The target is a DUF2267 domain-containing protein from Thermomicrobium.

Target sequence: MKSIVSERPGNQGTTRGCLPAVLLVALRTSRFASGRRQGERLHEPARSGMLDVHESMRQGGMAMQFDEFIGKVQHRARLASRGEAERVTRAVLETLAERLAGGEAKDLAAQLPMIVKDYILEYPHAGEGRHMSLKEFYERVAERLHAPMPEAAFWARAVMSVVQEAVSAGEIEDVKHQLGPDYAPLFEWEGPR

Starting minibinder sequence: MRLPRNKREFKRFIDALSEGRYPGISAEEARRRLEPYAFLFDSQEEMWDYLERNPRVLDKIFA

In silico complex, binder last:
Amino acid sequence: MKSIVSERPGNQGTTRGCLPAVLLVALRTSRFASGRRQGERLHEPARSGMLDVHESMRQGGMAMQFDEFIGKVQHRARLASRGEAERVTRAVLETLAERLAGGEAKDLAAQLPMIVKDYILEYPHAGEGRHMSLKEFYERVAERLHAPMPEAAFWARAVMSVVQEAVSAGEIEDVKHQLGPDYAPLFEWEGPR
Amino acid sequence: MRLPRNKREFKRFIDALSEGRYPGISAEEARRRLEPYAFLFDSQEEMWDYLERNPRVLDKIFA
């Protein structure tokens, strides 16, 4: 733990020239892909009495379950046990939930498996929109896990790679939009699938 | 330890640190995998010094 990781602010270069065009495309597709998110129930009166909104989540058969989610985290993050994978996942998601403002943390959680969504929904500070750079994000994850920053960053990116598979592309774009371009490395993953 | 100055030296440096466990990784791929973490350090020299002292981190990054 005595590595000199991250005591220096490393706000260099991570935002420099990395993704200007990618950011613009992501923002446009996020808006395009999100469709009518708010209050636009479409007023389809013919199906009043039917509350299938959350049942449609089952119809895809693509909803990732808790065991699969944690197993993927354990594998990608190279963690020794499922308990460690749960602990790492919780630390990353609690930190993310603090950074997200308004209802975004809740919207993200709604698409996560049982138990995993509770890491966000039961966290008292979820949705506070606490200002954090990506480096500060990794610092908070490292602090929660009592680990060096490079490992915390690796684990955070691994967890987010699984989140991106479990959650719709539109929701991921909404999260990215709130976080801003400095966070692009958090959503990139070059490790094992 | 000497810092790599070109692609060939970089590859040899990585191979030495990993003890040859990732022989198929190219210099370009290794650089791509390390790039997301570079901003955590004040300089490339600090990053290389960290990797030299913590070579098992490469098992996480290059696996």
């Amino acid at each position: 733990m005595k590595s000199i990781v991250s005591e220096r602010p490393g706000n260099q270069g991570t935002t420099r020239g990395c993704l200007p065009a990618v950011l613009l495309v992501a923002l446009r597709t996020s808006r395009f892909a999100s469709g009518r998110r708010q209050g636009e129930r479409l007023h389809e009166p013919a199906r009043s009495g039917m509350l299938d909104v959350h049942e449609s989540m089952r119809q895809g058969g693509m909803a990732m379950q808790f065991d699969e989610f944690i197993g993927k985290v354990q594998h990608r993050a190279r963690l020794a046990s499922r308990g460690e994978a749960e602990r790492v996942t919780r630390a990353v998601l609690e930190t993310l939930a603090e950074r997200l403002a308004g209802g975004e943390a809740k919207d993200l959680a709604a698409q996560l498996p049982m138990i995993v969504k509770d890491y966000i929904l039961e966290y008292p500070h979820a949705g506070e929109g606490r200002h954090m750079s990506l480096k500060e994000f990794y610092e908070r994850v490292a602090e929660r896990l009592h680990a060096p920053m490079p490992e915390a960053a690796f684990w955070a990116r691994a967890v987010m790679s699984v989140v991106q598979e479990a959650v719709s592309a539109g929701e991921i774009e909404d999260v990215k939009h709130q976080l801003g371009p400095d966070y692009a490395p958090l959503f990139e993953w070059e490790g094992p699938r | 330890m000497r810092l790599p100055r070109n692609k060939r030296e970089f590859k040899r440096f990585i191979d030495a640190l990993s003890e040859g466990r990732y022989p198929g990784i190219s210099a370009e791929e290794a650089r791509r995998r390390l790039e997301p973490y570079a901003f955590l350090f004040d300089s490339q020299e600090e990053m290389w010094d960290y990797l030299e002292r913590n070579p098992r981190v490469l098992d996480k990054i290059f696996a």

All structures and binding effects described here are computed predictions that still need experimental confirmation.

The first binder mutant, Arg33Phe+Glu46Ala, is expected to reduce affinity sharply. In the parent, Arg33 of helix 2 only grazes the target's Glu190, and Glu46 of helix 3 has no steady target contact. The mutant cannot be placed reliably on the target, which these sparse contacts do not explain.

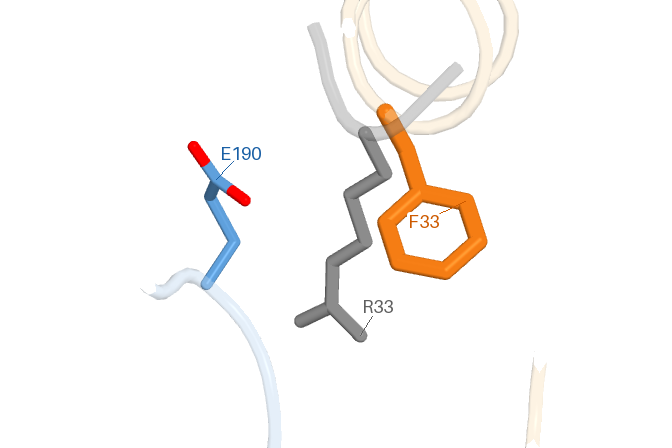
Arg33Phe overlaid on the parent's pose near target Glu190, with the old side chain gray, the new one orange and target residues blue. Each close-up shows one of several predicted models, with close polar atoms joined by dashes; the text counts only contacts that most of the models share.

Asp42Arg+Tyr50Val is also expected to reduce affinity greatly. Asp42, in a binder loop, has no lasting target contact, whereas Tyr50 of helix 3 rests on the target's Pro150. The mutant has no dependable pose. Losing an aromatic ring that suits proline's flat face may contribute, as may the charge reversal.

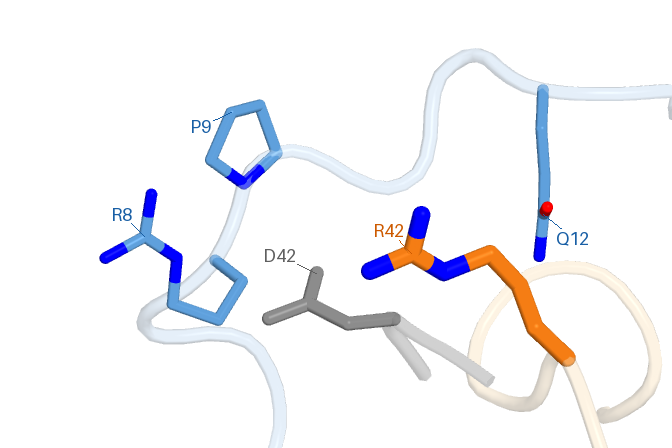
Asp42Arg overlaid on the parent's pose near target Arg8, Pro9 and Gln12.

A large reduction in affinity is expected for Arg33Gln alone. Again, no reliable binding mode emerges. Both replacements of binder Arg33 remove a positive charge, so attraction to the target's Glu190, or a role in the binder's own fold, may matter more than the slight contact suggests.

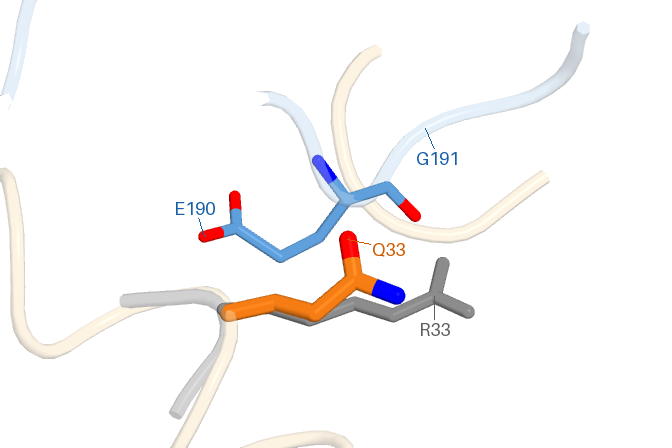
Arg33Gln overlaid on the parent's pose near target Glu190 and Gly191.

Phe39Pro+Lys60Tyr is expected to reduce affinity. Phe39 of helix 2 packs against the target's Leu134, Lys135 and Tyr138. Lys60 of helix 4 lies against the target's Phe154 and Trp155 and forms a salt bridge with its Glu151. The mutant's placement is uncertain. Proline removes a large hydrophobic group and can disrupt a helix, but either replacement could be responsible.

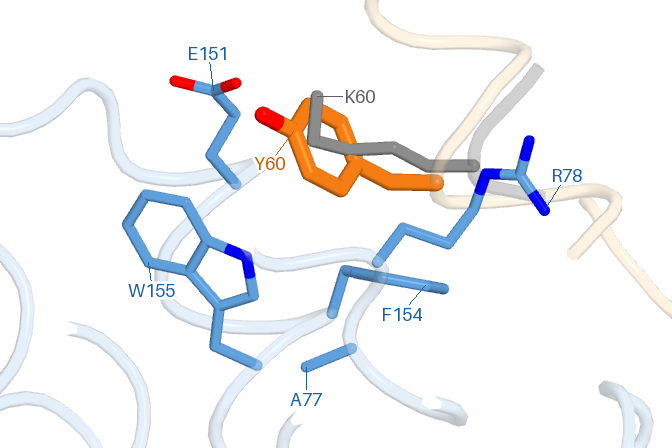
Lys60Tyr overlaid on the parent's pose near target Arg78, Glu151, Phe154 and Trp155.

For Pro36Lys+Asp42Tyr, affinity is expected to fall steeply. Pro36 of helix 2 contacts the target's Arg157, and a lysine there could bring like charges together. The mutant also shares the loss of binder Asp42 with Asp42Arg+Tyr50Val. Without a trustworthy pose, both explanations remain tentative.

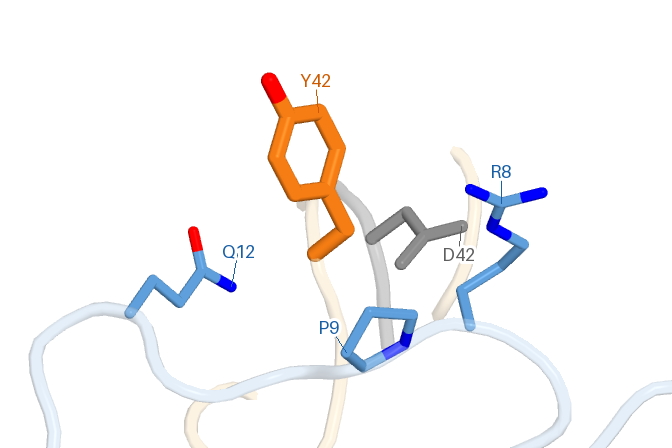
Asp42Tyr overlaid on the parent's pose near target Arg8, Pro9 and Gln12.

Gln44Glu+Lys60Leu is expected to enhance affinity greatly and becomes the parent. Binder position 44, in helix 3, makes no steady target contact before or after. In a shifted pose, Leu60 gives up the salt bridge and the contact with target Trp155, and packs against the target's Arg78, Glu151 and Phe154. Leucine plausibly suits the aromatic ring and the aliphatic stems of the charged residues, although its effect is not isolated.

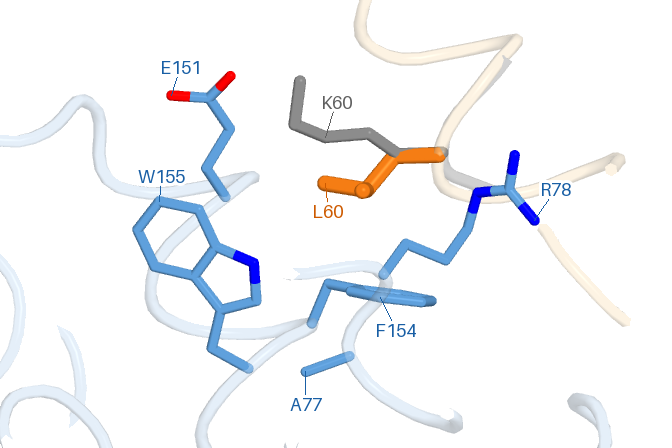
Lys60Leu among target Ala77, Arg78, Glu151, Phe154 and Trp155.

Ile25Leu is expected to enhance affinity further and is carried forward. Neither side chain at this binder loop position holds a target contact. As the pose shifts, binder Glu45 meets target Leu19, while binder Leu40 leaves target Tyr138 and binder Ala63 leaves target Arg78. The benefit appears indirect, perhaps arising through the shape of the loop.

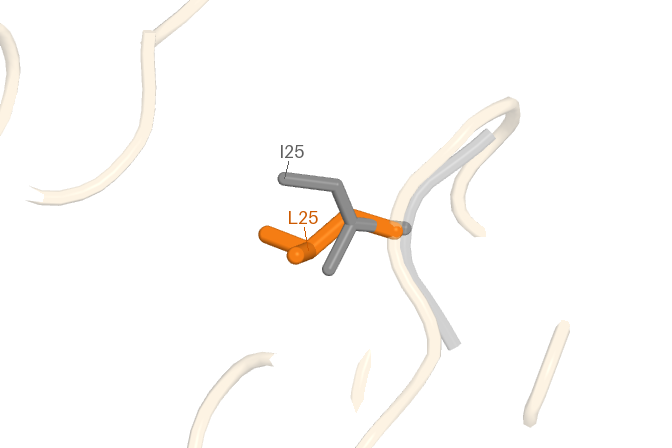
Ile25Leu, with no target residue close enough to be drawn.

With Lys11Tyr+Ser18Asn, reduced affinity is expected. These helix 1 positions, previously without steady contacts, now reach the target, Tyr11 at Pro20 and Asn18 at Cys18. Binder Leu40 gains a backbone hydrogen bond to target Lys135 and packing on target Tyr138 and Pro150, while binder Glu45 loses target Leu19. The contacts do not explain the decline, and added contact evidently need not help.

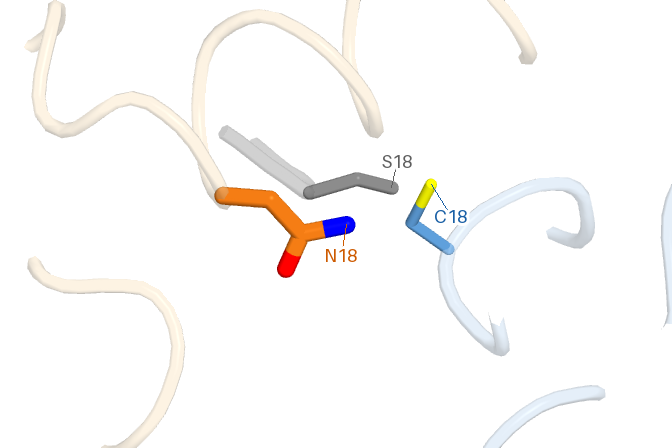
Ser18Asn beside target Cys18.

Glu19Asp+Leu60Ile is expected to reduce affinity substantially. Position 19, in binder helix 1, has no stable contact in either form. Leu60 packs on the target's Arg78 and Phe154 in the parent, but Ile60 keeps only Phe154, and the binder adopts a different pose. Isoleucine branches nearer the backbone, which may fit this site less well.

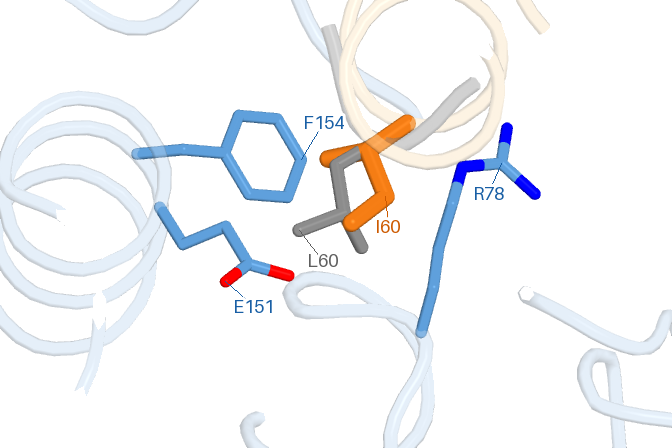
Leu60Ile near target Arg78, Glu151 and Phe154.

Affinity is expected to decrease with Arg31Glu+Pro36Tyr. In helix 2, Glu31 loses the arginine's marginal contact with target Arg28. Tyr36 keeps the proline's contact with target Arg157, adds the target's Pro185, Glu188 and Glu190, and hydrogen-bonds to Glu188. Binder Arg33 gains packing on target Glu190, but binder Arg32 loses it, and binder Glu45 leaves target Leu19. The shifted pose or the charge reversal may outweigh the new contacts.

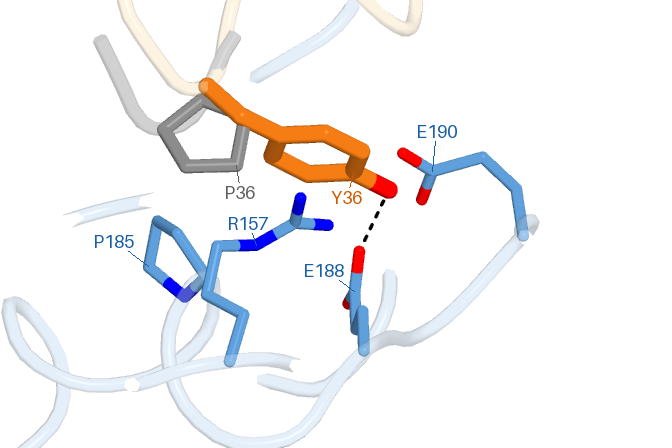
Pro36Tyr with target Arg157, Pro185, Glu188 and Glu190.

Ile14Leu+Tyr37Ile is expected to reduce affinity markedly. Neither residue at position 14 of helix 1 steadily engages the target. Tyr37 of helix 2 packs against the target's Ala153, Phe154 and Arg157 and hydrogen-bonds to Arg157, whereas Ile37 merely brushes Ala153. Binder Glu45 also loses target Leu19. Removal of the tyrosine's ring and polar tip is the likelier cause, though it is not tested alone.

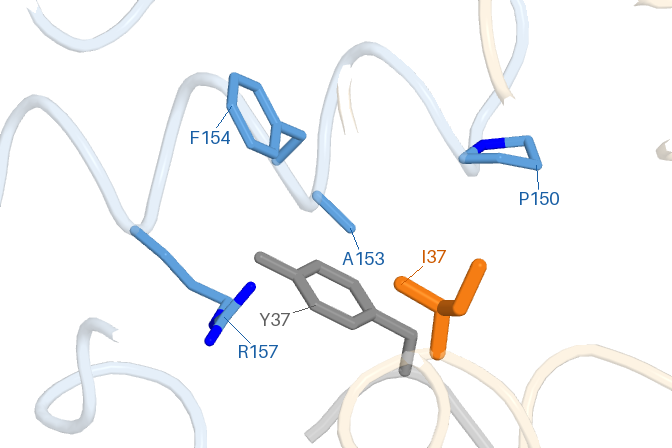
Tyr37Ile near target Pro150, Ala153, Phe154 and Arg157.

Enhanced affinity is expected for Ser43Asp+Val57Phe, which becomes the parent. Binder loop position 43 remains without a steady contact. In helix 4, Val57 touches target Glu151, and the larger Phe57 covers target Pro150 as well. Binder Tyr50 gains packing and a hydrogen bond with target Glu151, binder Leu40 regains target Tyr138, and binder Arg32 leaves target Glu190. Fuller aromatic packing around the target's proline is a plausible, though not isolated, source of the gain.

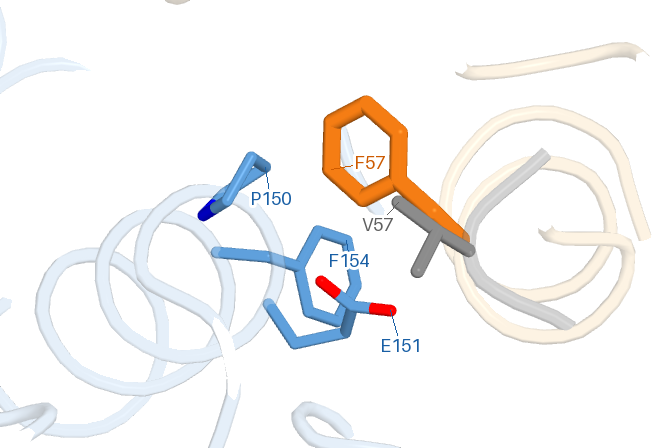
Val57Phe near target Pro150, Glu151 and Phe154.

Glu45Ser is expected to leave affinity essentially unchanged, and the parent is retained. The short serine in binder helix 3 loses the glutamate's packing on target Leu19, and the pose shifts. That contact therefore seems dispensable in this parent.

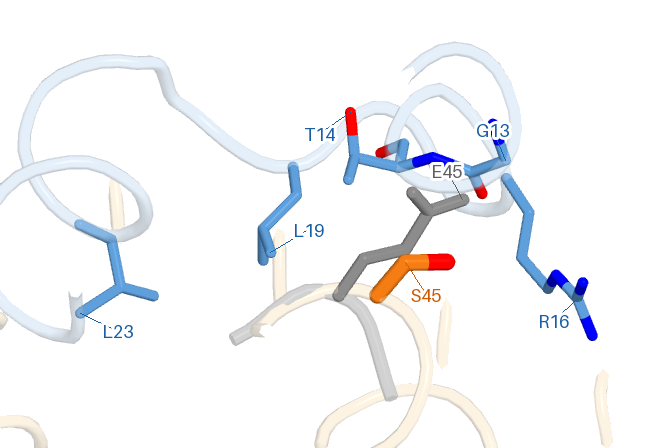
Glu45Ser near target Arg16, Leu19 and Leu23.

Little change in affinity is expected from Asp15Glu+Arg56Met, which is not carried forward. Position 15 of helix 1 stays without a lasting contact, and Met56 of helix 4 loses the arginine's packing on target Trp155. Arginine can interact favorably with an indole ring, but here it appears to add little, unless the other replacement compensates.

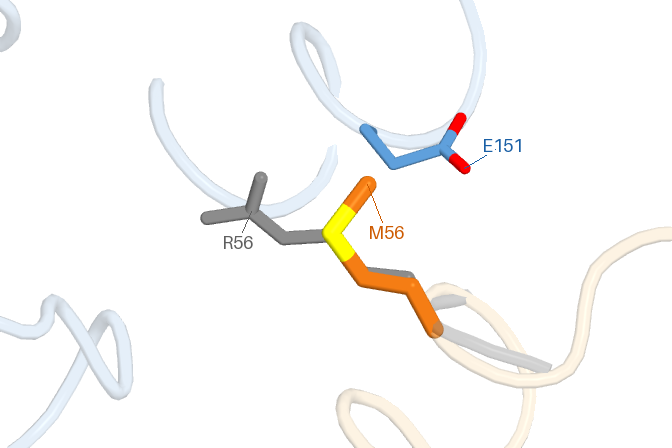
Arg56Met near target Glu151.

Glu45Trp+Leu60Ile is expected to reduce affinity strongly. Trp45 gives up target Leu19 and scarcely reaches target Arg8. Ile60 keeps the leucine's backbone hydrogen bond to target Arg78 and its packing on target Arg78 and Phe154, but loses target Glu151. Both Leu60Ile mutants adopt a different pose, suggesting that side-chain shape matters here, although each carries a second replacement.

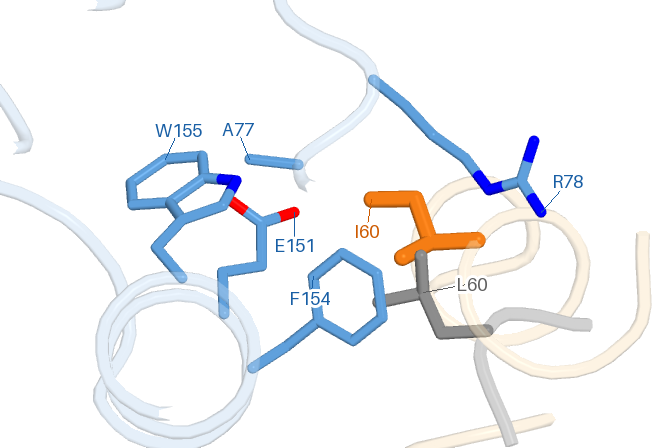
Leu60Ile among target Ala77, Arg78, Glu151, Phe154 and Trp155.

A large loss of affinity is expected with Ile14Glu+Phe41Tyr. In this parent, Ile14 packs on target Val22 and loop residue Phe41 on target Pro150. Glu14 holds no contact, Tyr41 only skims the target's Ile4 and Pro150, and binder Tyr50 loses its packing and hydrogen bond with target Glu151. Both replacements add polarity at nonpolar contacts, which probably disturbs the fit.

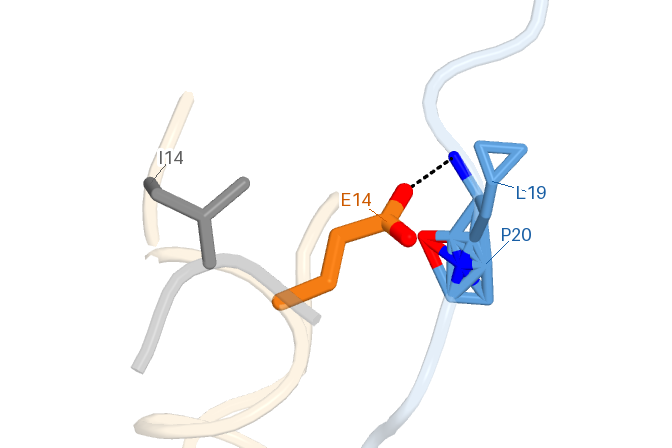
Ile14Glu near target Leu19 and Pro20.

Tyr50Arg is expected to reduce affinity severely. Tyr50 packs on the target's Pro150 and Glu151 and hydrogen-bonds to Glu151, whereas Arg50 makes no steady contact despite its complementary charge. New contacts from binder Leu40 to target Lys135 and binder Arg56 to target Glu151 do not make up the loss. Together with the Tyr50Val mutant, this suggests that the site needs the tyrosine's ring, perhaps with its hydroxyl.

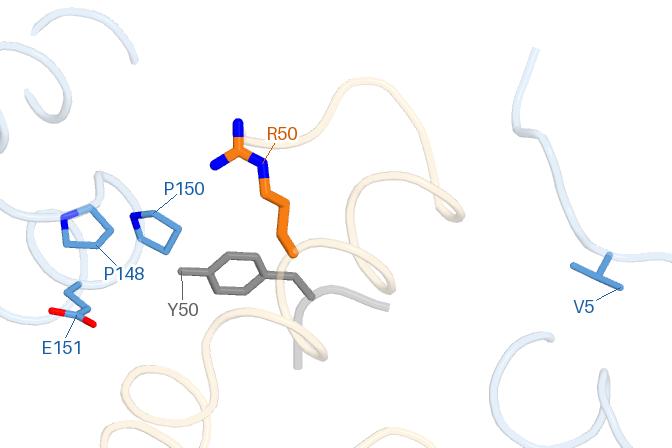
Tyr50Arg near target Val5, Pro148, Pro150 and Glu151.

The best design carries Ile25Leu+Ser43Asp+Gln44Glu+Val57Phe+Lys60Leu. It has a confidently modelled interface and is expected to enhance affinity greatly over the starting binder.

Final sequence: MRLPRNKREFKRFIDALSEGRYPGLSAEEARRRLEPYAFLFDDEEEMWDYLERNPRFLDLIFA

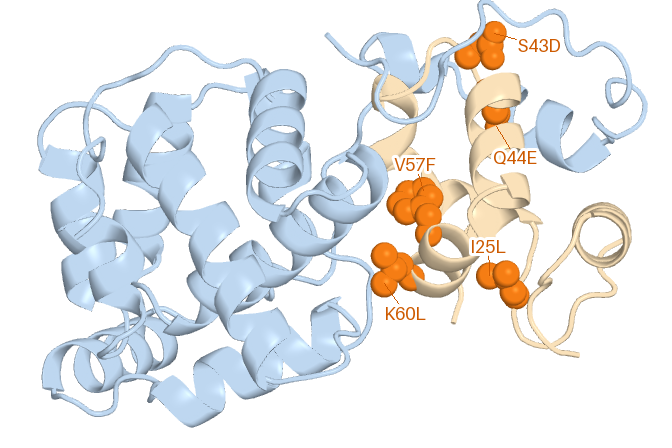
The final complex, with the target pale blue, the binder pale orange and side chains that differ from the start as orange spheres.

The predictions favor aromatic and aliphatic packing on the target's helical stretch from Met149 to Arg157, supported by hydrogen bonds. Binder Tyr37 covers target Ala153, Phe154 and Arg157 and hydrogen-bonds to the arginine. Binder Phe41, Tyr50 and Phe57 gather rings around target Pro150, with Tyr50 bonding to target Glu151. Binder Leu60 and Ile61 supply aliphatic packing on target Phe154, and the backbone at positions 60 and 63 bonds to target Arg78. Hydrophobic Phe39 and Leu40 of the binder cover the target's Leu134, Lys135, Tyr138 and Met149, while binder Ile14 and Trp48 meet target Val22 and Leu23. The binder's contacts through Glu45 and Arg56 appear less important.

The predictions argue most directly against glutamine in place of binder Arg33 and arginine in place of binder Tyr50. Less certainly, because the replacements come in pairs, they disfavor removing the ring at binder position 37 or 39, isoleucine at 60, added polarity at 14 or 41, and replacing Pro36 or Asp42. Overall, they favor well-fitted nonpolar contacts over added charge or a simply larger contact area.